Q: Our antibody Fv covers a surface of loops, helices and strand on the Arm DNA-binding domain-containing protein of Phocaeicola sartorii.

Target: MATVNFYLDTRRAKANNKYPIKLRIQHESKLLLSTGFDSTIEAWDGSCYNKKEPNYKYKNAALRNIFVAVEN

Starting heavy and light chains: VH: QVQLQQSGAELVRPGTSVKVSCKASGYTFTDYAMQWIKQRPGQGLEWIGVIYLSDGDADYNANFKGKATLTADKSSSIVYMQLSSLTSDDSAVYFCARKSVETGTALAYWGQGTTLTVSS VL: DVVMTQTPLSLPVSLGDQASISCSSSQSLDGFEAPGKLHWYLQKPGQSPKLLIYKVSDRASGVPDRFSGSGSGTYFTLKISRVEAEDLGVYFCSQSRNNRYTFGGGTKLEIK

Computed backbone of the complex, before any changes:
């Protein structure tokens, strides 16, 4: 059974202390897909943005749409 | 290795203020917010607030607005908590704590605690 | 704020017994913005709390597999399959939505 979750990739620092948010798909092996979103560690709650991120509700809705599309 | 080293115990009189510290080491200070938690003797845990170290912004539990003030010195990697207008209800152990990326919002790292005694 | 309620307040056990601690929340902790925001801590006498279980069921580093967490919605459980002396102390559940924390009142695990 495959597992799907968001992953803040802290291996590569970006400008302004932002890190890319990847989508991790784990089946027999690991696949990481770019989401086009990034976050600071402070603004990321492991699965979604918190209120520290500007427009976080809208961004979380966009992330949810990506998650549902990949899961199906 | 992540370490949170808190300042020593305080014995103070009612009506005064106190400032306790939490020195962080072993990580990039400005990447992680710092939480503060109160524990009264023999009682549970109560969240005081959070300071975001990227910009110094803070958010407080309503019960601590006007009581606690969180600040930081980025150059020394120290977070401060000031408690004002002290009463016996402020006698407690105070902890600083922060999350890790892996644990989401769970508080993976805790300071050793600072005991505050407010006595007349 | 989300109120966390723990039961029991005190849990006397014999070594080797199974132990079960319950935690309920005043609001659902399910959903995209809330997933995995229920955590458990153990505080031994004279020590800081230590993270035991995060995201409902994930064990923190070094935590033995006799500890397990489960639950969803508003009801969560921590189980210890065989209590050892090192497990004695006070257990707290916690929620952490929007980087704001509330804690259960604690459960003291102690020898009968």
């Amino acid at each position: 059974m495959a597992t799907v979750n968001f992953y803040l990739d802290t291996r590569r620092a970006k400008a302004n202390n932002k890190y890319p948010i990847k989508l991790r798909i784990q089946h027999e092996s690991k696949l990481l897909l770019s989401t086009g979103f990034d976050s600071t560690i402070e603004a990321w709650d492991g699965s979604c943005y918190n209120k520290k991120e500007p427009n976080y509700k809208y961004k979380n809705a966009a992330l949810r749409n990506i998650f549902v599309a990949v899961e199906n | 290795q992540v370490q949170l080293q808190q300042s020593g115990a305080e014995l103070v009189r009612p009506g005064t203020s106190v400032k306790v510290s939490c020195k962080a080491s072993g990580y990039t200070f400005t990447d992680y917010a710092m939480q503060w938690i109160k524990q009264r003797p023999g009682q549970g845990l109560e969240w005081i607030g959070v300071i975001y170290l990227s910009d110094g912004d803070a958010d407080y539990n309503a019960n601590f607005k006007g009581k606690a003030t969180l600040t930081a010195d980025k150059s020394s990697s120290i977070v401060y908590m000031q408690l004002s207008s002290l009463t016996s209800d402020d006698s407690a152990v105070y902890f600083c704590a922060r999350k890790s990326v892996e644990t989401g919002t769970a508080l993976a790292y805790w300071g050793q605690g600072t005991t505050l005694t407010v006595s007349s | 704020d989300v109120v966390m309620t723990q039961t029991p307040l005190s849990l006397p056990v014999s070594l080797g017994d199974q132990a079960s601690i319950s935690c309920s929340s005043s609001q659902s902790l399910d959903g995209f913005e809330a997933p995995g925001k229920l955590h458990w801590y153990l505080q031994k006498p004279g020590q800081s709390p230590k993270l035991l279980i995060y995201k409902v069921s994930d064990r923190a580093s070094g935590v033995p597999d006799r500890f397990s967490g489960s639950g969803s919605g508003t009801y969560f459980t921590l189980k210890i399959s065989r209590v050892e002396a090192e497990d004695l102390g006070v257990y707290f559940c916690s929620q952490s939505r929007n980087n704001r924390y509330t804690f259960g009142g604690g459960t003291k695990l102690e020898i009968k």

What meets that surface?

A: The heavy chain surrounds target Ile41 and Glu42 and sets aspartates against target Lys51 and Lys52. Light Phe32 rests among target Phe6, Cys48, Leu63 and Arg64. Numbering is sequential along each chain. All structures and outcomes here come from prediction, with nothing measured.

Q: Should I expect heavy threonine 30 to asparagine to boost binding?

A: No, expect little change. Threonine only grazes target Asn17 and Glu42, and asparagine grazes just Glu42, so this position seems peripheral.

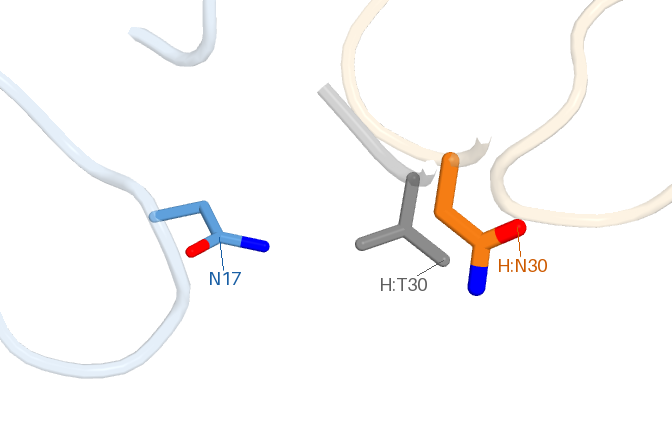
Heavy threonine 30 to asparagine by target Asn17, with the old side chain gray, the new orange and the target blue. The close-ups each come from a single predicted structure, whose polar contacts are dashed; the description keeps to bonds found in a majority of the models.

Q: Does heavy aspartate 31 to valine, with heavy glycine 104 to lysine, make the binder stick better?

A: No, predicted binding worsens. Valine still touches target Ile41 but cannot keep aspartate's hydrogen bond to target Tyr19. Lysine, like glycine, only skims the target. Either replacement could be responsible.

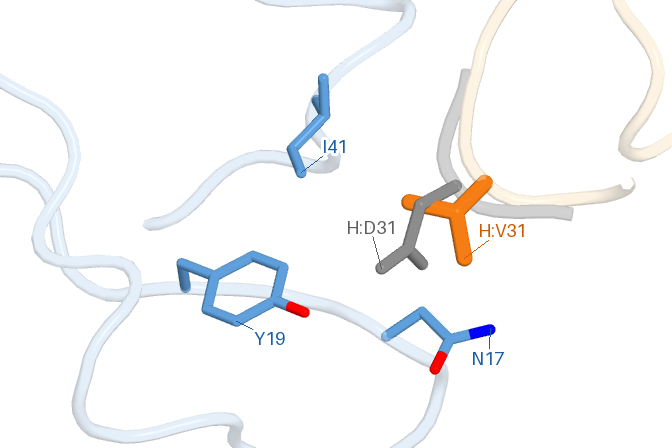
Heavy aspartate 31 to valine near target Tyr19 and Ile41.

Q: What is your estimate for heavy aspartate 31 to proline, aspartate 55 to alanine and aspartate 59 to glutamate?

A: They weaken binding, by this estimate. Glu59 keeps the salt bridge to target Lys51, but Ala55 gives up the one to target Lys52, and Pro31 drops the Tyr19 bond. Heavy Ser54 also loses a hydrogen bond to target Glu42. These polar losses plausibly add up.

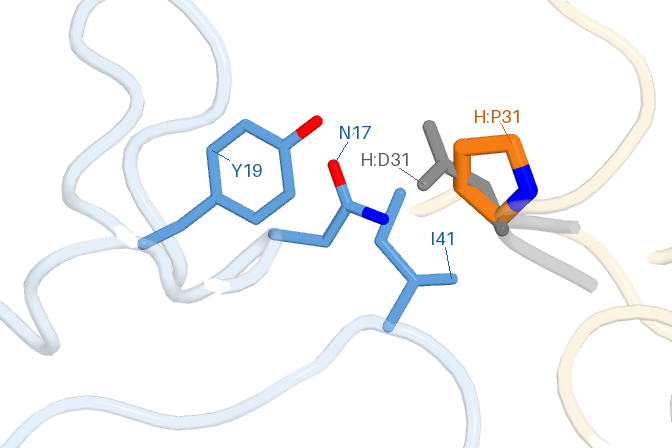
Heavy aspartate 31 to proline near target Tyr19 and Ile41.

Q: Does heavy aspartate 31 to valine, with light glutamate 33 to tyrosine, cost us anything?

A: No, predicted binding holds. The Tyr19 bond and a salt bridge to target Arg64 go, while tyrosine lies against target Phe6, Ser47, Arg64 and Phe67. That packing may offset the losses, though light Phe32 leaves target Phe6 and Cys48.

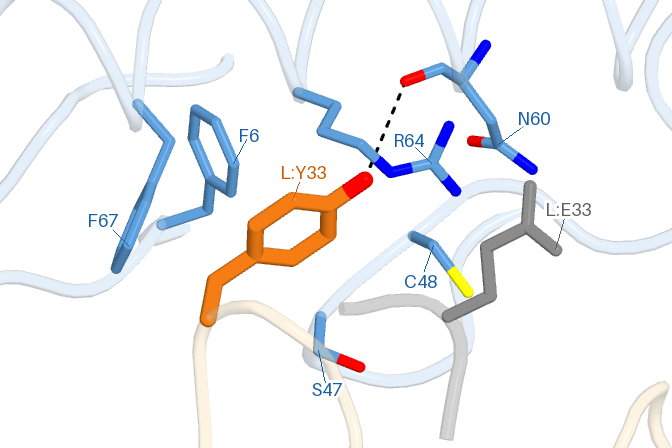
Light glutamate 33 to tyrosine near target Phe6, Arg64 and Phe67, with the old binder overlaid on the new pose.

Q: Should I expect a boost from heavy aspartate 31 to tryptophan and tyrosine 32 to lysine?

A: No, expect a steep decline. Both original residues touch target Ile41, and a bulky ring and a positive charge may fit poorly there. The mutant has no reliable pose to confirm that.

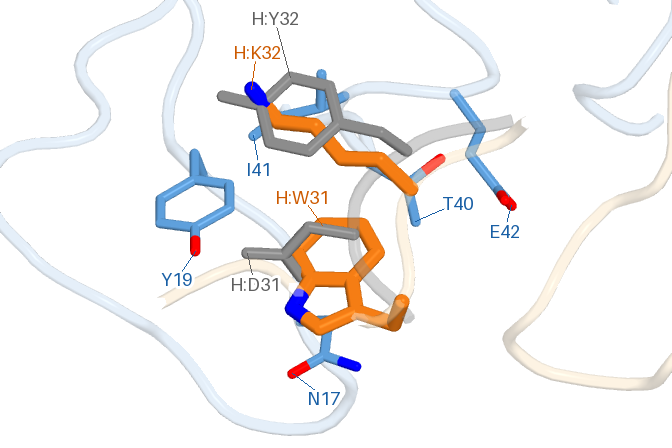
Heavy aspartate 31 to tryptophan and tyrosine 32 to lysine near target Tyr19 and Ile41, overlaid on the earlier pose.

Q: Does heavy aspartate 31 to glutamate alone improve binding?

A: Yes, in the prediction, and this mutant becomes the current lead. Glutamate keeps the hydrogen bond to target Tyr19 and rests against Asn17 and Tyr19 instead of Ile41. Its extra carbon probably lets the same acidic group reach this loop more comfortably.

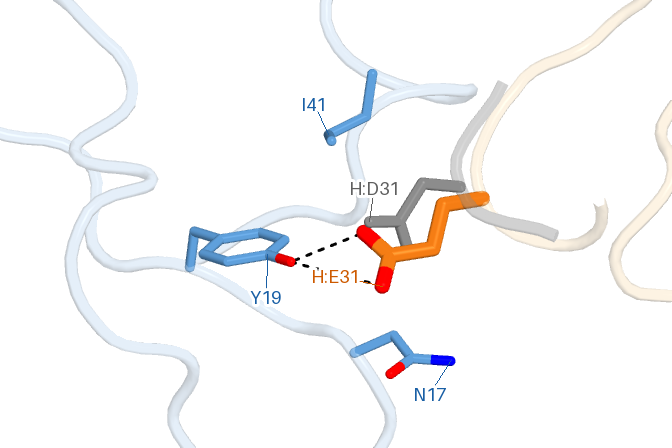
Heavy aspartate 31 to glutamate near target Asn17, Tyr19 and Ile41.

Q: How do you rate heavy glutamate 31 to threonine with heavy threonine 105 to arginine?

A: They weaken binding, by this estimate. The shorter Thr31 abandons target Asn17 and Tyr19 for Ile41 and the Glu42 backbone. Arg105 gains a salt bridge to target Asp45, but heavy Ala33 loses its backbone bond to Glu42. The new pairings apparently fail to cover the losses.

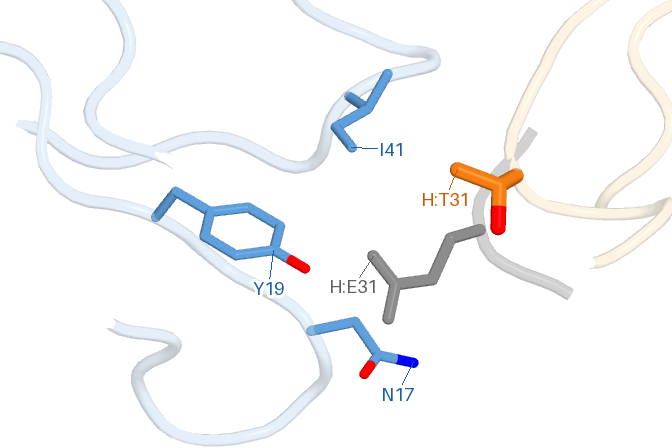
Heavy glutamate 31 to threonine near target Asn17, Tyr19 and Ile41.

Q: Is there a cost to heavy tyrosine 32 to leucine and tyrosine 52 to alanine?

A: Yes, a large predicted loss, with no dependable pose. In the current lead, Tyr32 covers target Ile41, and Tyr52 lies against target Glu42 and Lys52. Smaller side chains presumably cannot replace those broad rings, though the two effects are not separable.

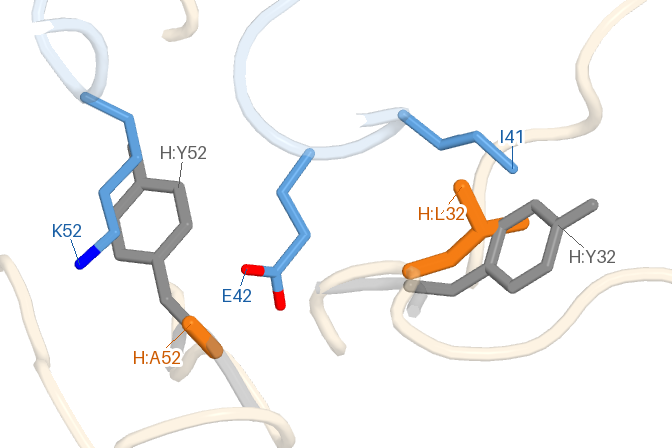
Heavy tyrosine 52 to alanine and tyrosine 32 to leucine near target Ile41, Glu42 and Lys52, overlaid on the earlier pose.

Q: Should light glutamate 33 to aspartate and lysine 37 to asparagine boost binding?

A: No, expect about the same. Glu33 has no stable contact in the current lead, and aspartate just brushes target Cys48. Asparagine loosens lysine's contact with target Asp45, which seems to contribute little here.

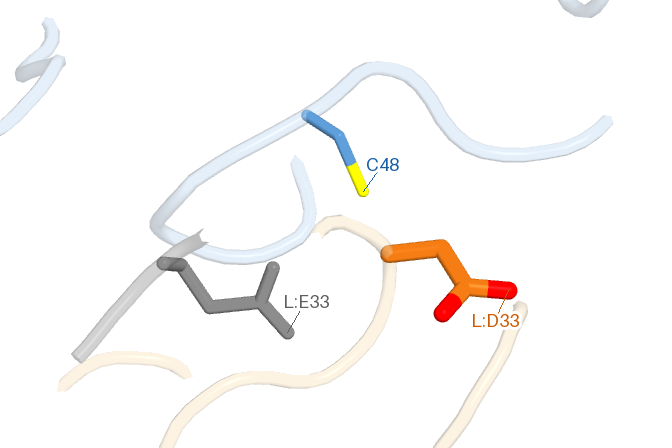
Light glutamate 33 to aspartate near target Cys48, with the old binder overlaid on the new pose.

Q: Does the binder stick better with heavy alanine 33 to lysine, tyrosine 52 to serine and glycine 104 to threonine?

A: No, predicted binding is far worse, and the pose is uncertain. Ala33 and Tyr52 both sit against target Glu42, while Gly104 hardly reaches the target. Lysine might complement that acid, but crowding or the missing ring could outweigh it.

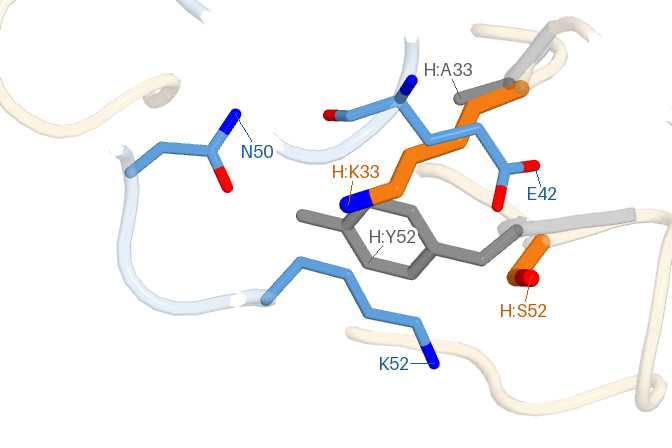
Heavy tyrosine 52 to serine and alanine 33 to lysine near target Glu42 and Lys52, overlaid on the earlier pose.

Q: What is your estimate for light lysine 37 to arginine and asparagine 98 to threonine?

A: They preserve binding, by this estimate. Arginine lets go of target Asp45. Threonine loses contact with target Asn50 but keeps asparagine's hydrogen bonds to target Asp45 and Lys51, so another small polar residue seems adequate.

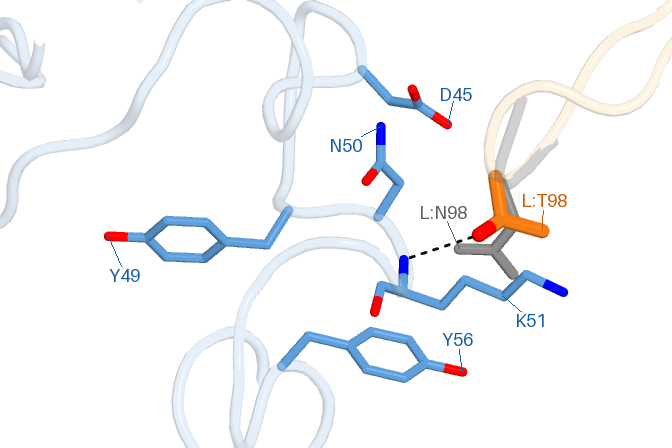
Light asparagine 98 to threonine near target Asp45, Asn50 and Lys51.

Q: Do heavy tyrosine 52 to methionine, serine 54 to phenylalanine and threonine 105 to serine cost anything?

A: Yes, much predicted binding is lost, and no trustworthy pose emerges. Thr105 touches target Asp45 in the current lead, but the likelier trouble is at target Glu42: methionine removes the ring beside it, and phenylalanine lacks serine's hydrogen-bonding hydroxyl.

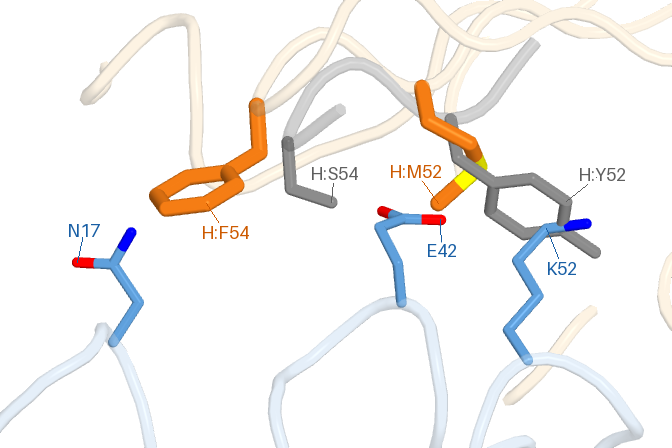
Heavy serine 54 to phenylalanine and tyrosine 52 to methionine near target Glu42 and Lys52.

Q: Should I expect a boost from heavy tyrosine 52 to histidine and serine 54 to proline?

A: No, expect a sharp decline. Histidine still touches target Lys52 but leaves Glu42. Proline, with neither a hydroxyl nor a backbone NH, loses both of serine's bonds to Glu42. Heavy Leu53's bond to Glu42 and heavy Asp55's salt bridge also vanish, suggesting that CDR-H2 grips as a unit.

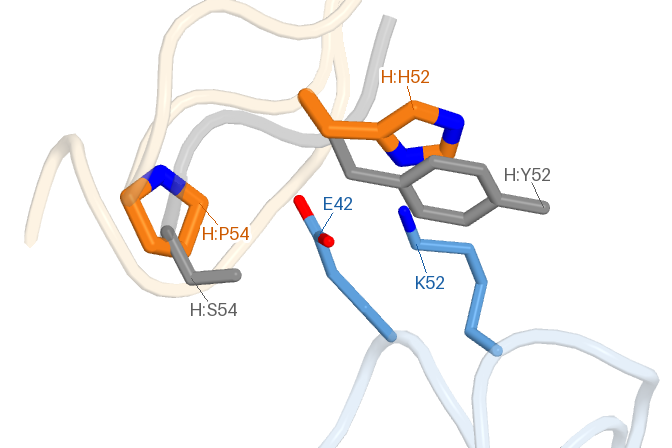
Heavy tyrosine 52 to histidine and serine 54 to proline near target Glu42 and Lys52.

Q: Do heavy lysine 99 to methionine, heavy threonine 105 to tyrosine and light alanine 34 to glycine help binding?

A: Yes, predicted binding improves, making this the current lead. Methionine stays against target Ile41 but gives up lysine's hydrogen bonds to the Ile41 and Trp44 backbone. Tyr105 now bonds to the Ile41 backbone and spreads across target Ile41, Trp44, Asp45 and Gly46, where threonine met only Asp45. Gly34 brushes target Ser47, which gains hydrogen bonds from light Glu33 and Lys37. The wider coverage may explain the gain, but no replacement is isolated.

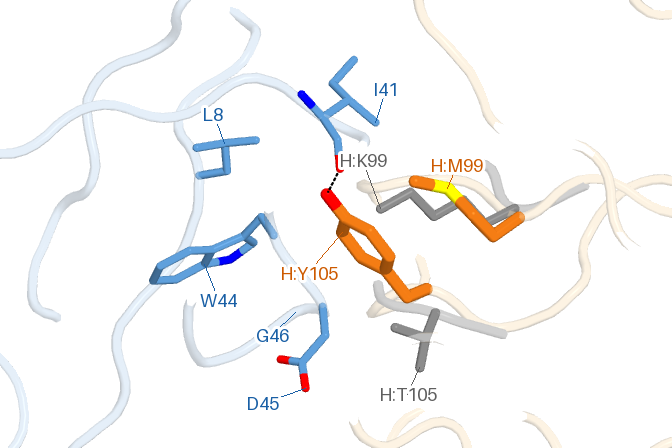
Heavy threonine 105 to tyrosine and lysine 99 to methionine near target Ile41, Trp44 and Asp45, with the old binder overlaid on the new pose.

Q: How do you rate heavy alanine 33 to threonine with light proline 35 to phenylalanine?

A: They strengthen binding, by this estimate, and carry forward into the current lead. Threonine trades alanine's backbone bond to target Glu42 for packing against it. Phenylalanine reaches Asn5 on the target's strand, whereas proline touched Ser47. Either larger side chain may fill spare room.

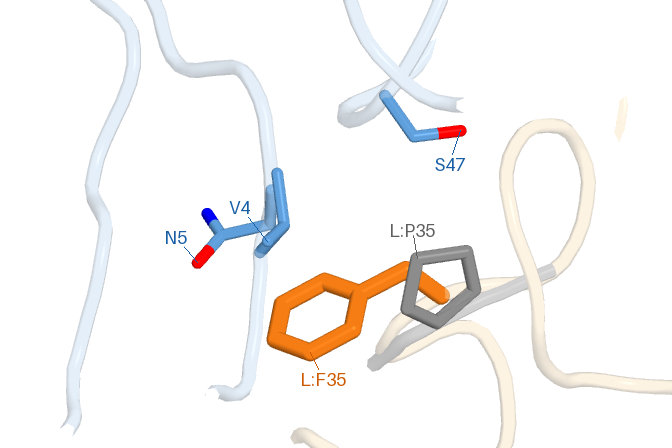
Light proline 35 to phenylalanine near target Asn5 and Ser47.

Q: Do light phenylalanine 35 to tyrosine and lysine 37 to tyrosine cost us anything?

A: Yes, predicted binding falls steeply. Tyr35 shifts from target Asn5 to Gly46 and Ser47. Tyr37 hydrogen-bonds to target Asp45 but loses the salt bridge and Ser47 bond that lysine makes in the current lead. Light Phe32 slips off target Cys48, Asn60 and Phe67. Since asparagine and arginine at 37 were tolerated earlier, crowding of CDR-L1 may matter more than charge.

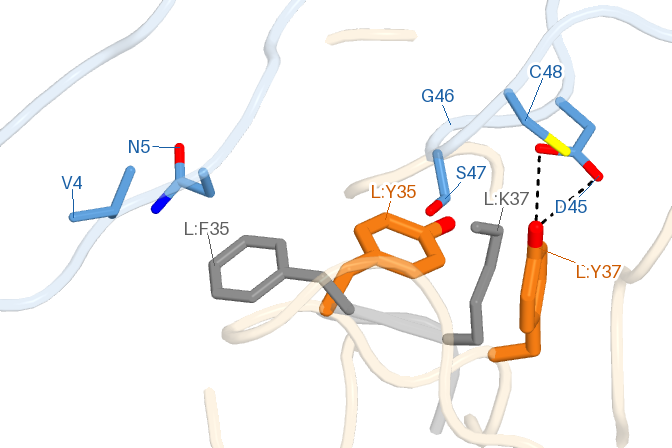
Light lysine 37 to tyrosine and phenylalanine 35 to tyrosine near target Asn5, Asp45 and Ser47.

Q: Should heavy glutamate 31 to histidine, heavy tyrosine 105 to arginine and light phenylalanine 32 to arginine boost binding?

A: No, expect a large decline. His31 keeps the bond to target Tyr19 and adds one to Asn17. Arg105 bonds to the target backbone but packs only against Asp45. Arg32 loses target Cys48, Asn60 and Leu63 and brings positive charge close to target Arg64, which loses its salt bridge with light Glu33. Lost aromatic packing and repulsion are plausible causes.

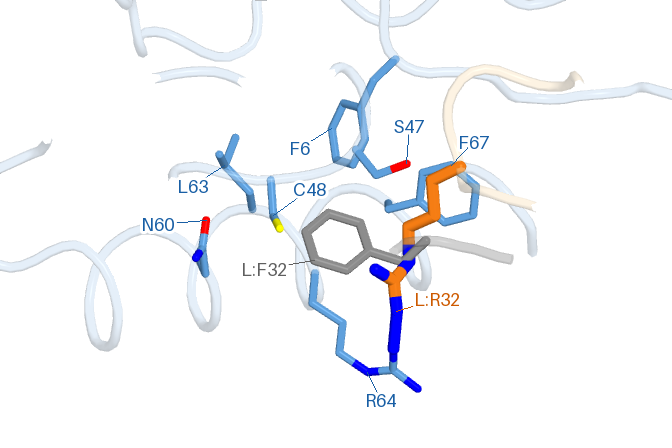
Light phenylalanine 32 to arginine near target Phe6, Leu63, Arg64 and Phe67.

Q: Which design comes out best?

A: The current lead, with heavy Glu31, Thr33, Met99 and Tyr105 and light Gly34 and Phe35. It is predicted to bind far better than the start, with a confidently modelled interface.

Its sequence: VH: QVQLQQSGAELVRPGTSVKVSCKASGYTFTEYTMQWIKQRPGQGLEWIGVIYLSDGDADYNANFKGKATLTADKSSSIVYMQLSSLTSDDSAVYFCARMSVETGYALAYWGQGTTLTVSS VL: DVVMTQTPLSLPVSLGDQASISCSSSQSLDGFEGFGKLHWYLQKPGQSPKLLIYKVSDRASGVPDRFSGSGSGTYFTLKISRVEAEDLGVYFCSQSRNNRYTFGGGTKLEIK

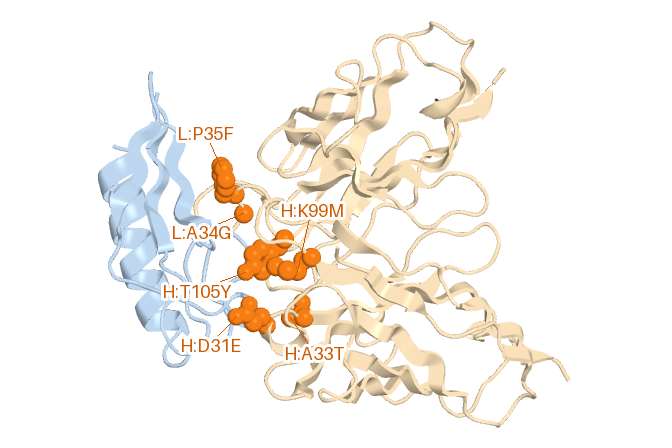
The final complex, with the target pale blue, the binder pale orange and changed side chains as orange spheres.

Q: What does this target want from a binder?

A: The predictions favor enclosing target Ile41 and Glu42 with heavy Tyr32, Tyr52, Met99 and Tyr105, a small residue at heavy 33, and hydrogen bonds from heavy Leu53 and Ser54. They favor glutamate at heavy 31 for target Tyr19, and acids at heavy 55, 57 and 59 facing target Lys51 and Lys52. In the light chain, they favor Phe32 on the largely nonpolar patch around target Phe6 and Phe67, Phe35 by target Asn5, and Lys37 by target Asp45.

They argue against replacing heavy Tyr32, Tyr52 or Ser54, placing positive charge beside target Arg64, or pairing tyrosines at light 35 and 37. Most of this evidence comes from combined replacements, so individual preferences remain inferences.